Substitutions in an antibody Fv modelled against IQGAP1

A methionine at the end of a helix, just ahead of a short glycine–asparagine loop, is the most distinctive residue of the site considered here. The target is a segment of the Ras GTPase-activating-like protein IQGAP1, and the binder is an antibody Fv. All structures and binding effects described below are computed predictions, not measurements.

The target sequence is: MCCLFELLGLAAVTRINAAIRMGNSEKTMAEMMNPEAQLPEVYAFAADLYQKELATLQQQSHDGNLTHLELSVAVEMFSSVALINRALDSGDVSTVWKQ

The starting heavy and light chains are: VH: QVQLVQSGAEVKKPGSSVKVSCKASGYTFSKSFMHWVRQAPGQGLEWIGYIFPYNSYTEYNQKFKDKATITADESTNTAYMELSSLRSEDTAVYYCARLDLDEPYWGQGTLVTVSS VL: DIQMTQSPSTLSASVGDRVTITCSASSSISYLHWYQQKPGKAPKLLIYTTSNLQSGVPARFSGSGSGTEFTLTISSLQPDDFATYYCHQTWSVPRTFGQGTKVEVK

Co-folded model of the target and the binder:
């Protein structure tokens, strides 16, 4: 059971890295939203942000692939940035202040 | 099999509005972005914006923010784009498109002609 | 906005010619895509992410580049290749196209 779970997670990370290389924000979103990926919450409105920033990180990696840990940390960070930017654009400064 | 079928050609007077439809089939409509792209006669392609139908999230090219309104109806798998305050410069073929690089698909296009 | 400028705007060529179309971005991008369009038809994706051939696209098509300069090359032009070509960047919002390069019979 745990070996199958790890294999499913590794396959999901492989598909995410492939989608990022394709430059297709919709594909990257779909793969990151797959429960098998076990990533922090992903927001569809930030699809272009994720694609651009993850592609940048992937290009800077040693072997052209992001690990599950790297993806999880990056997604959490970019999701937080996306929520803050959306709050600033809407003019709701109360949400920003509570950060 | 993916299909994107758009509404028919429209002839409009300046100052009026038009609503173009794009009926989708062959994929999960709610979980895929629907893009709109225009092409004026003899001109190149311009990206207008997209919608994610699941939550109606839209993103627009700033050039078209006050011109176009993109919506979607999940119950009919149909995306819409409304163009307001039409001017002769808005005469173009308007495409809906699914721009997934694995399976990119374009509607057949809708000619909107604006003339007095 | 990132402006995409194609060169040349029109290219006259003969079957068998090597054709090169360039696309310049107003600021650095990490990748772009190439589309082919024939009259009365919707655009068709040829090359994604700078250099990858879409399924069903002949090997005579190739793409390369980085930063602000990208190229589409047709190694030996065929009759089916007379069309208009567009580069398209999806790196930054708004997504933008080049103005197009029409490849026509010499």
């Amino acid at each position: 059971m745990c070996c199958l779970f790890e294999l499913l997670g590794l396959a999901a990370v492989t598909r995410i890295n492939a989608a990022i290389r394709m430059g297709n924000s919709e594909k990257t979103m779909a793969e990151m939203m797959n429960p098998e990926a076990q990533l922090p919450e992903v927001y569809a409105f930030a699809a272009d942000l994720y694609q651009k920033e993850l592609a940048t990180l992937q290009q800077q990696s040693h072997d052209g692939n992001l690990t599950h840990l790297e993806l999880s940390v990056a997604v959490e960070m970019f999701s937080s940035v996306a929520l803050i930017n959306r709050a600033l654009d809407s003019g709701d400064v109360s949400t920003v202040w509570k950060q | 099999q993916v299909q994107l079928v758009q509404s028919g050609a429209e002839v409009k007077k300046p100052g009026s509005s038009v609503k173009v439809s794009c009926k989708a089939s062959g994929y999960t409509f709610s979980k895929s972005f629907m893009h709109w792209v225009r092409q004026a006669p003899g001109q190149g392609l311009e990206w207008i914006g997209y919608i994610f139908p699941y939550n109606s999230y839209t993103e627009y090219n700033q050039k078209f923010k006050d011109k176009a309104t993109i919506t979607a109806d999940e119950s009919t798998n149909t995306a819409y784009m409304e163009l307001s305050s039409l001017r002769s410069e808005d005469t173009a073929v308007y495409y809906c498109a699914r721009l997934d690089l694995d399976e990119p698909y374009w509607g057949q296009g809708t000619l909107v002609t604006v003339s007095s | 906005d990132i402006q995409m400028t194609q060169s040349p705007s029109t290219l006259s060529a003969s079957v068998g010619d090597r054709v090169t179309i360039t696309c310049s971005a107003s600021s650095s991008i990490s990748y772009l895509h190439w589309y082919q369009q024939k009259p009365g038809k919707a655009p068709k994706l040829l090359i994604y992410t700078t250099s990858n051939l879409q399924s069903g696209v002949p090997a005579r098509f190739s793409g390369s580049g980085s930063g602000t300069e990208f190229t589409l090359t047709i190694s030996s032009l065929q009759p089916d290749d007379f069309a208009t070509y567009y580069c398209h960047q999806t790196w930054s919002v708004p997504r933008t196209f080049g103005q197009g390069t029409k490849v026509e019979v010499k």

Residues are numbered sequentially along each chain, not by an antibody convention. Each candidate is made from the best design so far and compared with it. At the outset this is the starting design, which has no reliably modelled position on the target.

1. The first candidate has glutamate in place of heavy Asp100 (CDR-H3) and tyrosine in place of light Arg95 (CDR-L3). Neither original residue has an assignable contact. The predicted effect on target engagement is a reduction, and the starting design is kept. The complex remains uncertain, and the two substitutions cannot be judged separately.

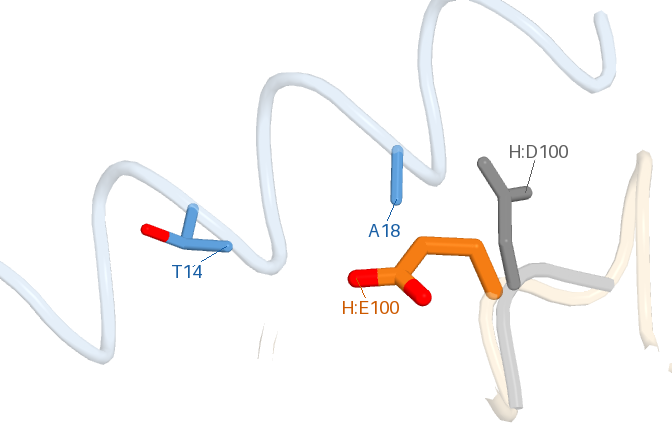
Glutamate (orange) in place of heavy Asp100 (gray), with target Thr14 and Ala18 (blue) and the old binder laid onto the new pose. Only one of the repeated predictions is pictured each time, with dashes for its possible hydrogen bonds; the discussion ignores those that don't recur across predictions.

2. Phenylalanine is tried in place of heavy Tyr57, a CDR-H2 residue with no established partner. The computed binding outlook is negative. The substitution removes only a hydroxyl group, but without a dependable model of the complex the cost cannot be traced to a contact.

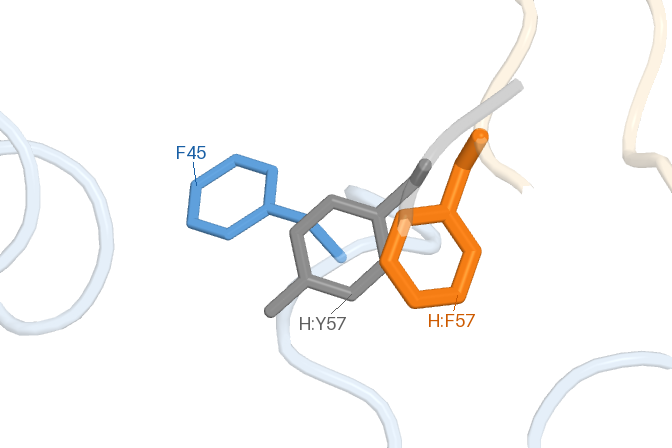
Phenylalanine in place of heavy Tyr57, with target Phe45.

3. This candidate combines tryptophan in place of light Thr49 (CDR-L2) with tyrosine in place of light Arg95, both at positions without known contacts. What the pair is predicted to do is reduce binding. The added aromatic surface does not settle the Fv on the target, and neither substitution can be singled out.

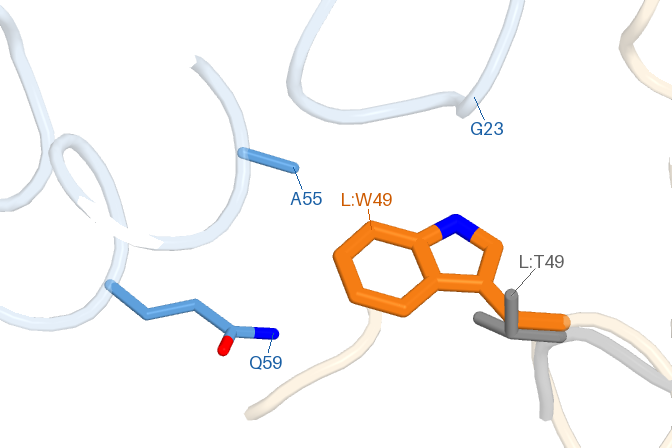
Tryptophan in place of light Thr49, with target Gly23, Ala55 and Gln59 and the old binder laid onto the new pose.

4. Valine goes in place of heavy Leu99, a CDR-H3 residue whose partners are undefined. Modelled engagement is reduced. Valine is shorter and branches closer to the backbone, but the placement is still too doubtful to show whether either property matters.

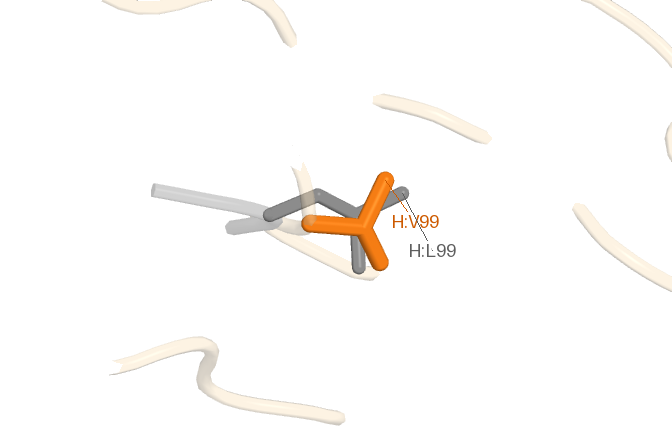
Valine in place of heavy Leu99, with no target residue close enough to draw.

5. Aspartate is introduced in place of heavy Phe33 (CDR-H1), which likewise has no assigned contact. The predicted outlook for binding is unfavorable. Exchanging an aromatic ring for a small charged group may remove useful nonpolar surface, although no trustworthy complex emerges to support this.

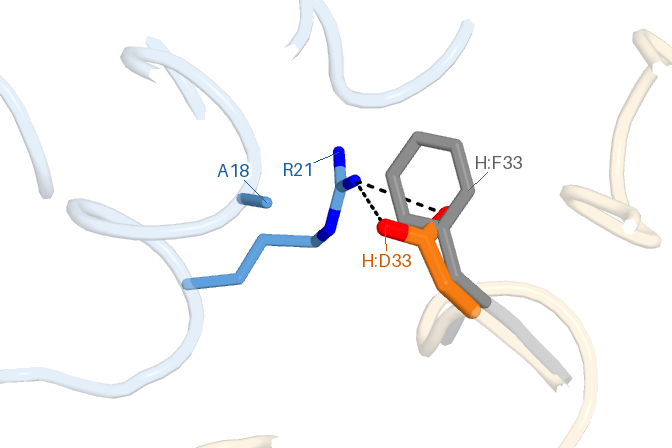
Aspartate in place of heavy Phe33, with target Ala18 and Arg21 and the old binder laid onto the new pose.

6. Two CDR-H2 residues without defined contacts change together, with phenylalanine in place of heavy Tyr50 and arginine in place of heavy Tyr57. Their joint effect is to weaken predicted binding. The orientation of the Fv stays unresolved, so contacts offer no explanation.

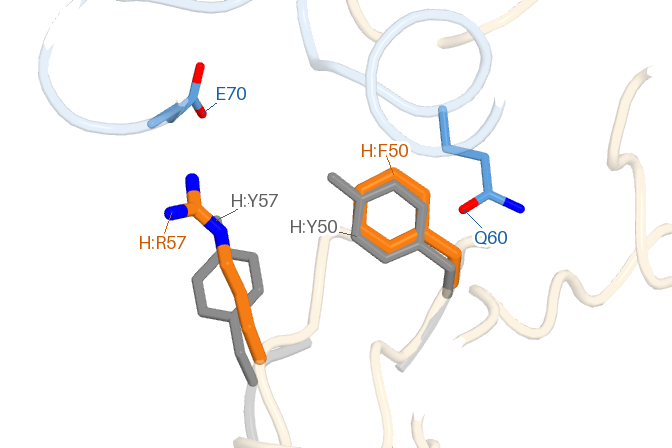
Phenylalanine in place of heavy Tyr50 and arginine in place of heavy Tyr57, with target Gln60 and Glu70 and the old binder laid onto the new pose.

7. Leucine is tried in place of light Thr49, still without an identified partner. Computed engagement falls, the starting design is retained, and the complex is again uncertain. Both replacements tried here are larger and lack threonine's hydroxyl, so a small polar residue may be preferred, though only leucine is tested alone.

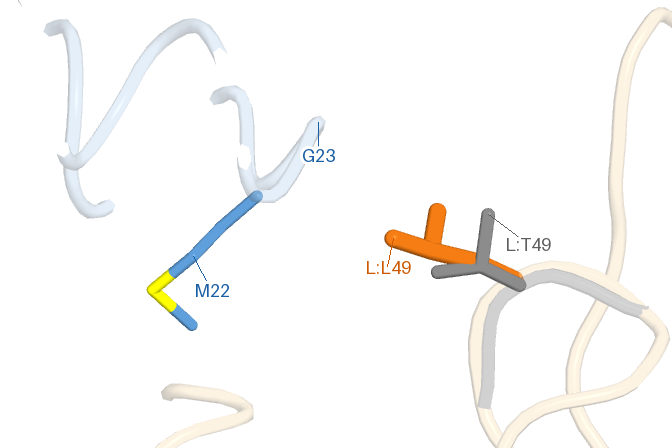
Leucine in place of light Thr49, with target Met22 and Gly23 and the old binder laid onto the new pose.

8. This candidate has methionine in place of heavy Leu99 and aspartate in place of light Ser92 (CDR-L3), neither of which has a known contact. The predicted binding outlook improves greatly, and this becomes the best design so far. The Fv now takes a defined position, in which light Asp92 forms a salt bridge with target Lys52 and heavy Met99 just grazes target Glu26. The charge pair is a plausible anchor, but neither substitution is tested alone, so the credit belongs to the two together.

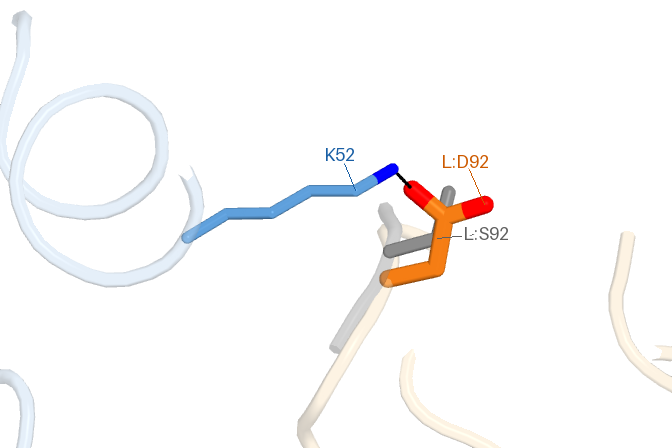
Aspartate in place of light Ser92, with target Lys52.

9. Histidine goes in place of light Tyr48, a framework residue that rests against target Met22. The substitution is predicted to reduce binding sharply and is discarded. The complex can no longer be modelled with confidence. Methionine's flexible, nonpolar side chain associates well with a broad aromatic face, which the smaller, more polar imidazole probably fails to supply.

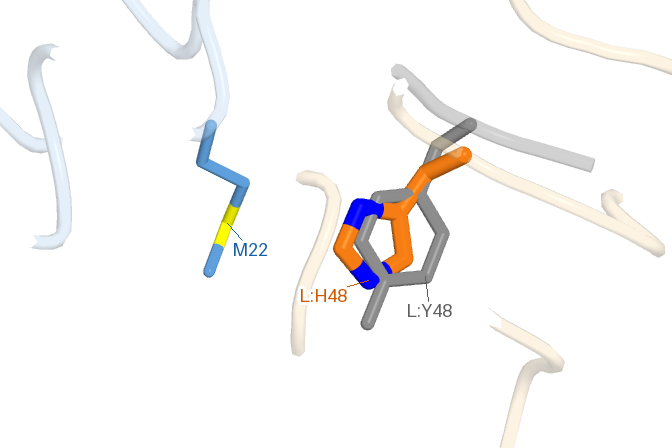
Histidine in place of light Tyr48, with target Met22.

10. Tyrosine is tried in place of heavy Leu101 (CDR-H3), which lies against target Met22 and Asn24. Predicted engagement is comparable, and leucine stays. The tyrosine keeps only Asn24, and the Fv shifts. Heavy Tyr50 gives up its hydrogen bond and packing with target Asp48 to meet target Glu26, while heavy Phe33 leaves target Ala47. Heavy Phe52 and Tyr54 gain target Ala30 and Met33, respectively. These gains and losses appear to cancel.

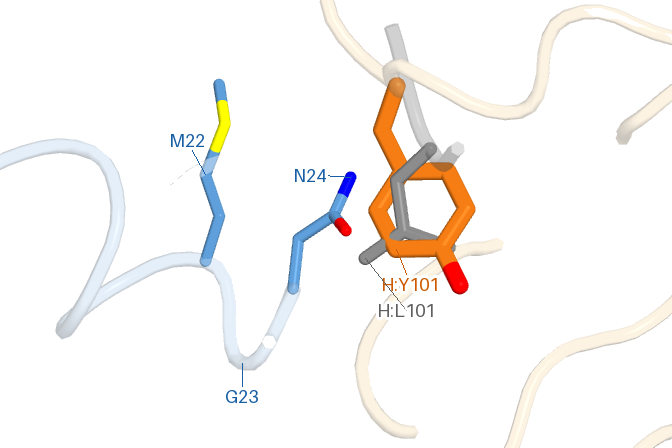
Tyrosine in place of heavy Leu101, with target Met22, Gly23 and Asn24.

11. Aspartate is introduced in place of heavy Asn55 (CDR-H2), which only brushes target Ala44. The computed outlook is strongly positive, and the substitution is carried forward. The aspartate's own contact remains marginal. Elsewhere, heavy Lys31, Phe33 and His35 come to lie against target Met33, Ala44 and Glu26, respectively. Heavy Tyr50 loses target Asp48, and heavy Asp100 is no longer close to the like charge of target Glu26. The benefit therefore seems indirect, arising from better seating of the heavy chain and less repulsion.

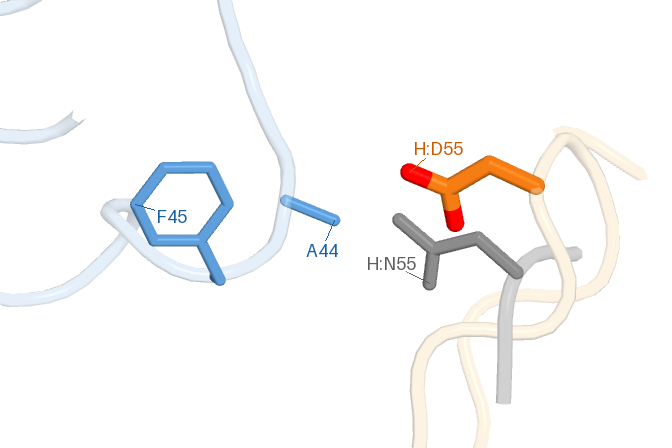
Aspartate in place of heavy Asn55, with target Ala44 and Phe45.

12. Glycine goes in place of the adjacent heavy Ser56, which has no persistent contact with the target. The modelled effect is to leave binding about as it was, so serine is kept. Glycine makes no steady contact either, suggesting that this side chain contributes little to recognition.

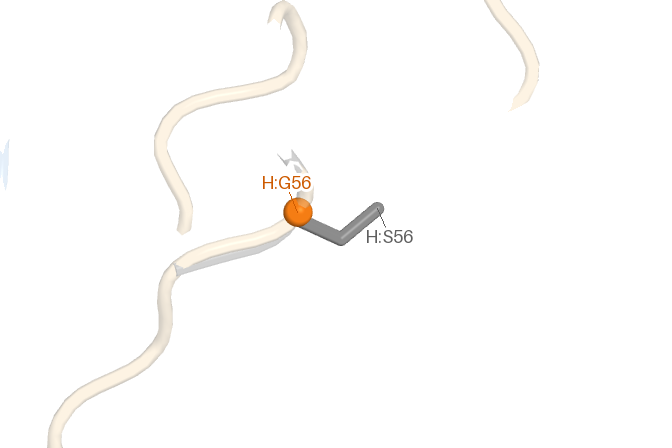
Glycine in place of heavy Ser56, with no target residue close enough to draw.

13. Lysine is tried in place of heavy Asp102 (CDR-H3), which touches target Met22 and forms a salt bridge with target Lys27. Predicted engagement is reduced, and the candidate is set aside. The Met22 contact survives, but the salt bridge disappears and heavy Asp100 also loses its packing against Lys27. Putting a positive charge where the target lysine had an acidic partner is the likely cause.

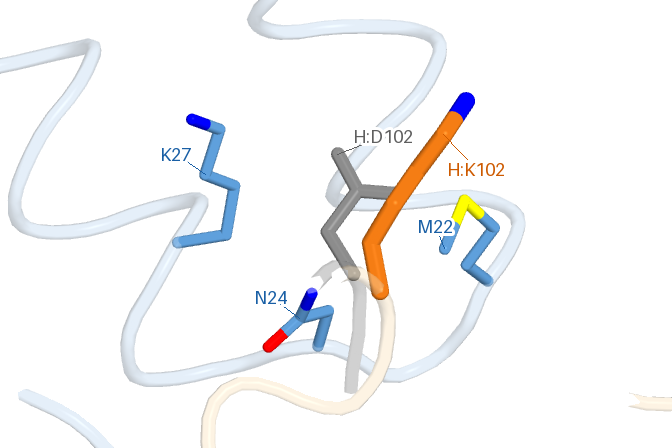
Lysine in place of heavy Asp102, with target Met22, Asn24 and Lys27.

14. Arginine is introduced in place of light Tyr31 (CDR-L1), whose side chain covers target Gly23. The modelled binding outlook is negative, so tyrosine remains. Arginine keeps Gly23 and also reaches target Gln51, but the backbone hydrogen bond between heavy Leu101 and target Asn24 is lost. A flat ring may fit the exposed glycine better, and hold the neighboring loop contacts more steadily, than a flexible charged chain.

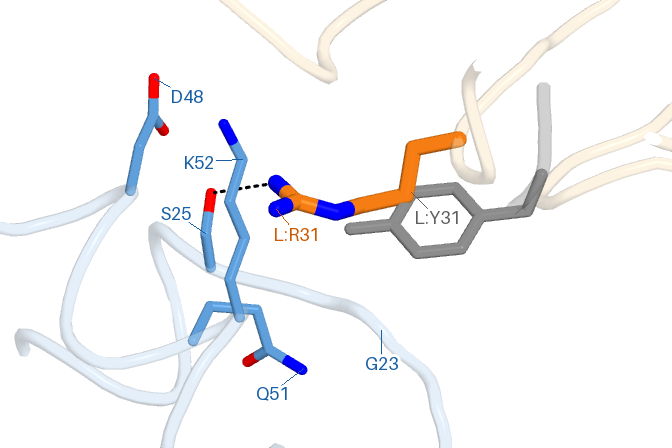
Arginine in place of light Tyr31, with target Gly23, Ser25, Asp48, Gln51 and Lys52.

15. Arginine goes in place of heavy Asp102, the partner of target Met22 and Lys27. This is predicted to weaken binding greatly, and aspartate is retained. Arginine still touches Met22, but the Lys27 salt bridge and the backbone hydrogen bond from heavy Leu101 to target Asn24 are gone. Light Tyr31 gains a hydrogen bond to the backbone of target Gly23, and light Arg95 a salt bridge with target Glu26, apparently without compensating. Together with the lysine candidate, this suggests that a positive charge is unsuitable here.

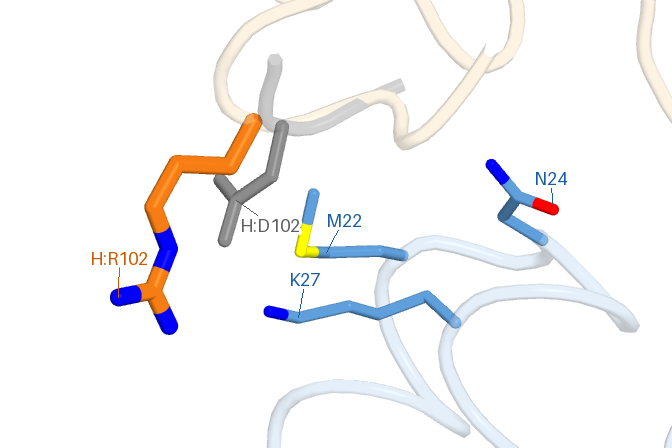
Arginine in place of heavy Asp102, with target Met22, Asn24 and Lys27.

16. Glutamate is tried in place of light Thr90 (CDR-L3), which makes glancing contact with target Asp48. Computed engagement declines, and the substitution is dropped. The glutamate hydrogen-bonds to target Asn24 while heavy Asp100 loses its own bond to that residue, and the new carboxylate lies near target Glu26. Heavy Asp102 packs closer to target Lys27 and light Tyr31 bonds to the backbone of target Gly23, but repulsion between the glutamates probably outweighs these gains.

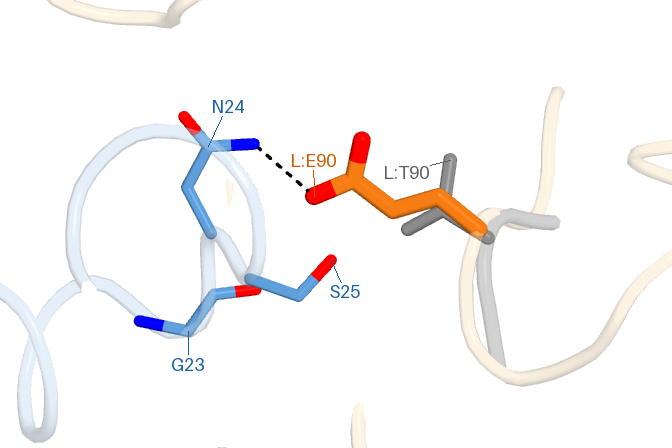
Glutamate in place of light Thr90, with target Gly23, Asn24 and Ser25.

17. Isoleucine is introduced in place of light Thr50, a CDR-L2 residue with no lasting target contact. The predicted outlook is positive, and the candidate becomes the best design so far. Isoleucine also stays clear of the target, but light Tyr31 now packs against target Gln51 and hydrogen-bonds to it. The more hydrophobic side chain may help position that tyrosine from behind the interface.

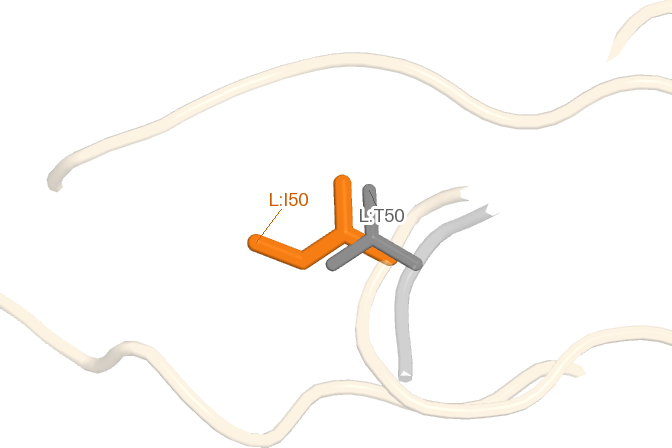
Isoleucine in place of light Thr50, with no target residue close enough to draw.

18. Tyrosine goes in place of heavy Lys31 (CDR-H1), which lies along target Met33. Binding is expected to stay much the same, and lysine is kept. Tyrosine touches target Ala30 as well as Met33, to no evident advantage. The aliphatic part of lysine may already provide the nonpolar surface this position needs.

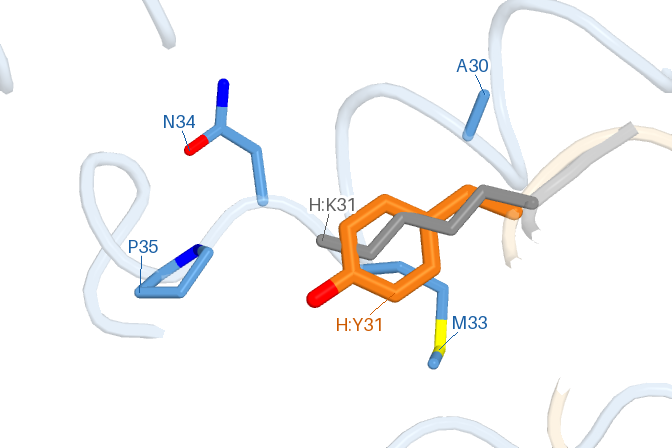
Tyrosine in place of heavy Lys31, with target Ala30, Met33, Asn34 and Pro35.

The best design overall is candidate 17, which carries heavy Met99 and Asp55 with light Asp92 and Ile50. It is predicted to bind far better than the starting design, and its interface is modelled with confidence.

Its sequences are: VH: QVQLVQSGAEVKKPGSSVKVSCKASGYTFSKSFMHWVRQAPGQGLEWIGYIFPYDSYTEYNQKFKDKATITADESTNTAYMELSSLRSEDTAVYYCARMDLDEPYWGQGTLVTVSS VL: DIQMTQSPSTLSASVGDRVTITCSASSSISYLHWYQQKPGKAPKLLIYTISNLQSGVPARFSGSGSGTEFTLTISSLQPDDFATYYCHQTWDVPRTFGQGTKVEVK

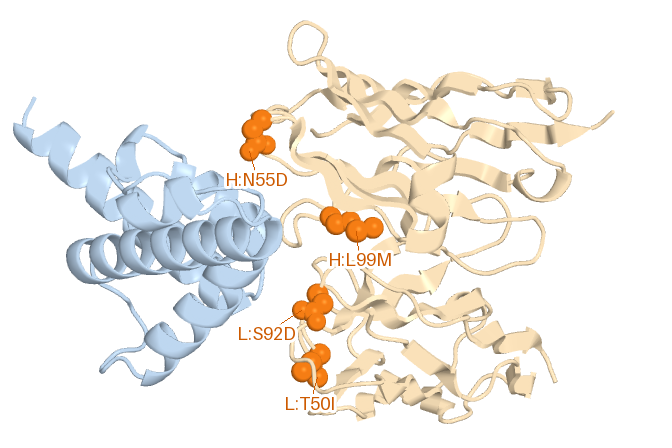
The whole final complex, with the target in pale blue, the binder in pale orange and the side chains that differ from the start as orange spheres.

The predictions favor a binder that covers the target's methionines and complements its charges. Target Met22 calls for a broad aromatic ring at light Tyr48, accompanied by light Thr49, which hydrogen-bonds to its backbone. Target Lys27 and Lys52 suit acidic side chains at heavy Asp102 and light Asp92. Target Asp48 pairs with light Arg95, and target Glu26 hydrogen-bonds to heavy His35. In the short loop, target Asn24 bonds to heavy Asp100 and the backbone of heavy Leu101, while light Tyr31 spans target Gly23 and Gln51.

Aromatic residues supply much of the remaining modelled surface. Heavy Phe33, Phe52, Tyr54 and Tyr57 together cover target Met29, Met33, Ala44, Phe45 and Ala47, and light Trp91 lies against target Lys52. Heavy Asp55 and light Ile50 are favored despite little or no direct contact, probably because they position other residues.

The same predictions argue against a positive charge at heavy position 102, an added acid at light position 90 near target Glu26, histidine in place of light Tyr48 and arginine in place of light Tyr31. Tyrosine at heavy position 31 or 101 brings no computed gain, and new contacts appear to be worth little when they come at the expense of the bonds to target Asn24 and Lys27.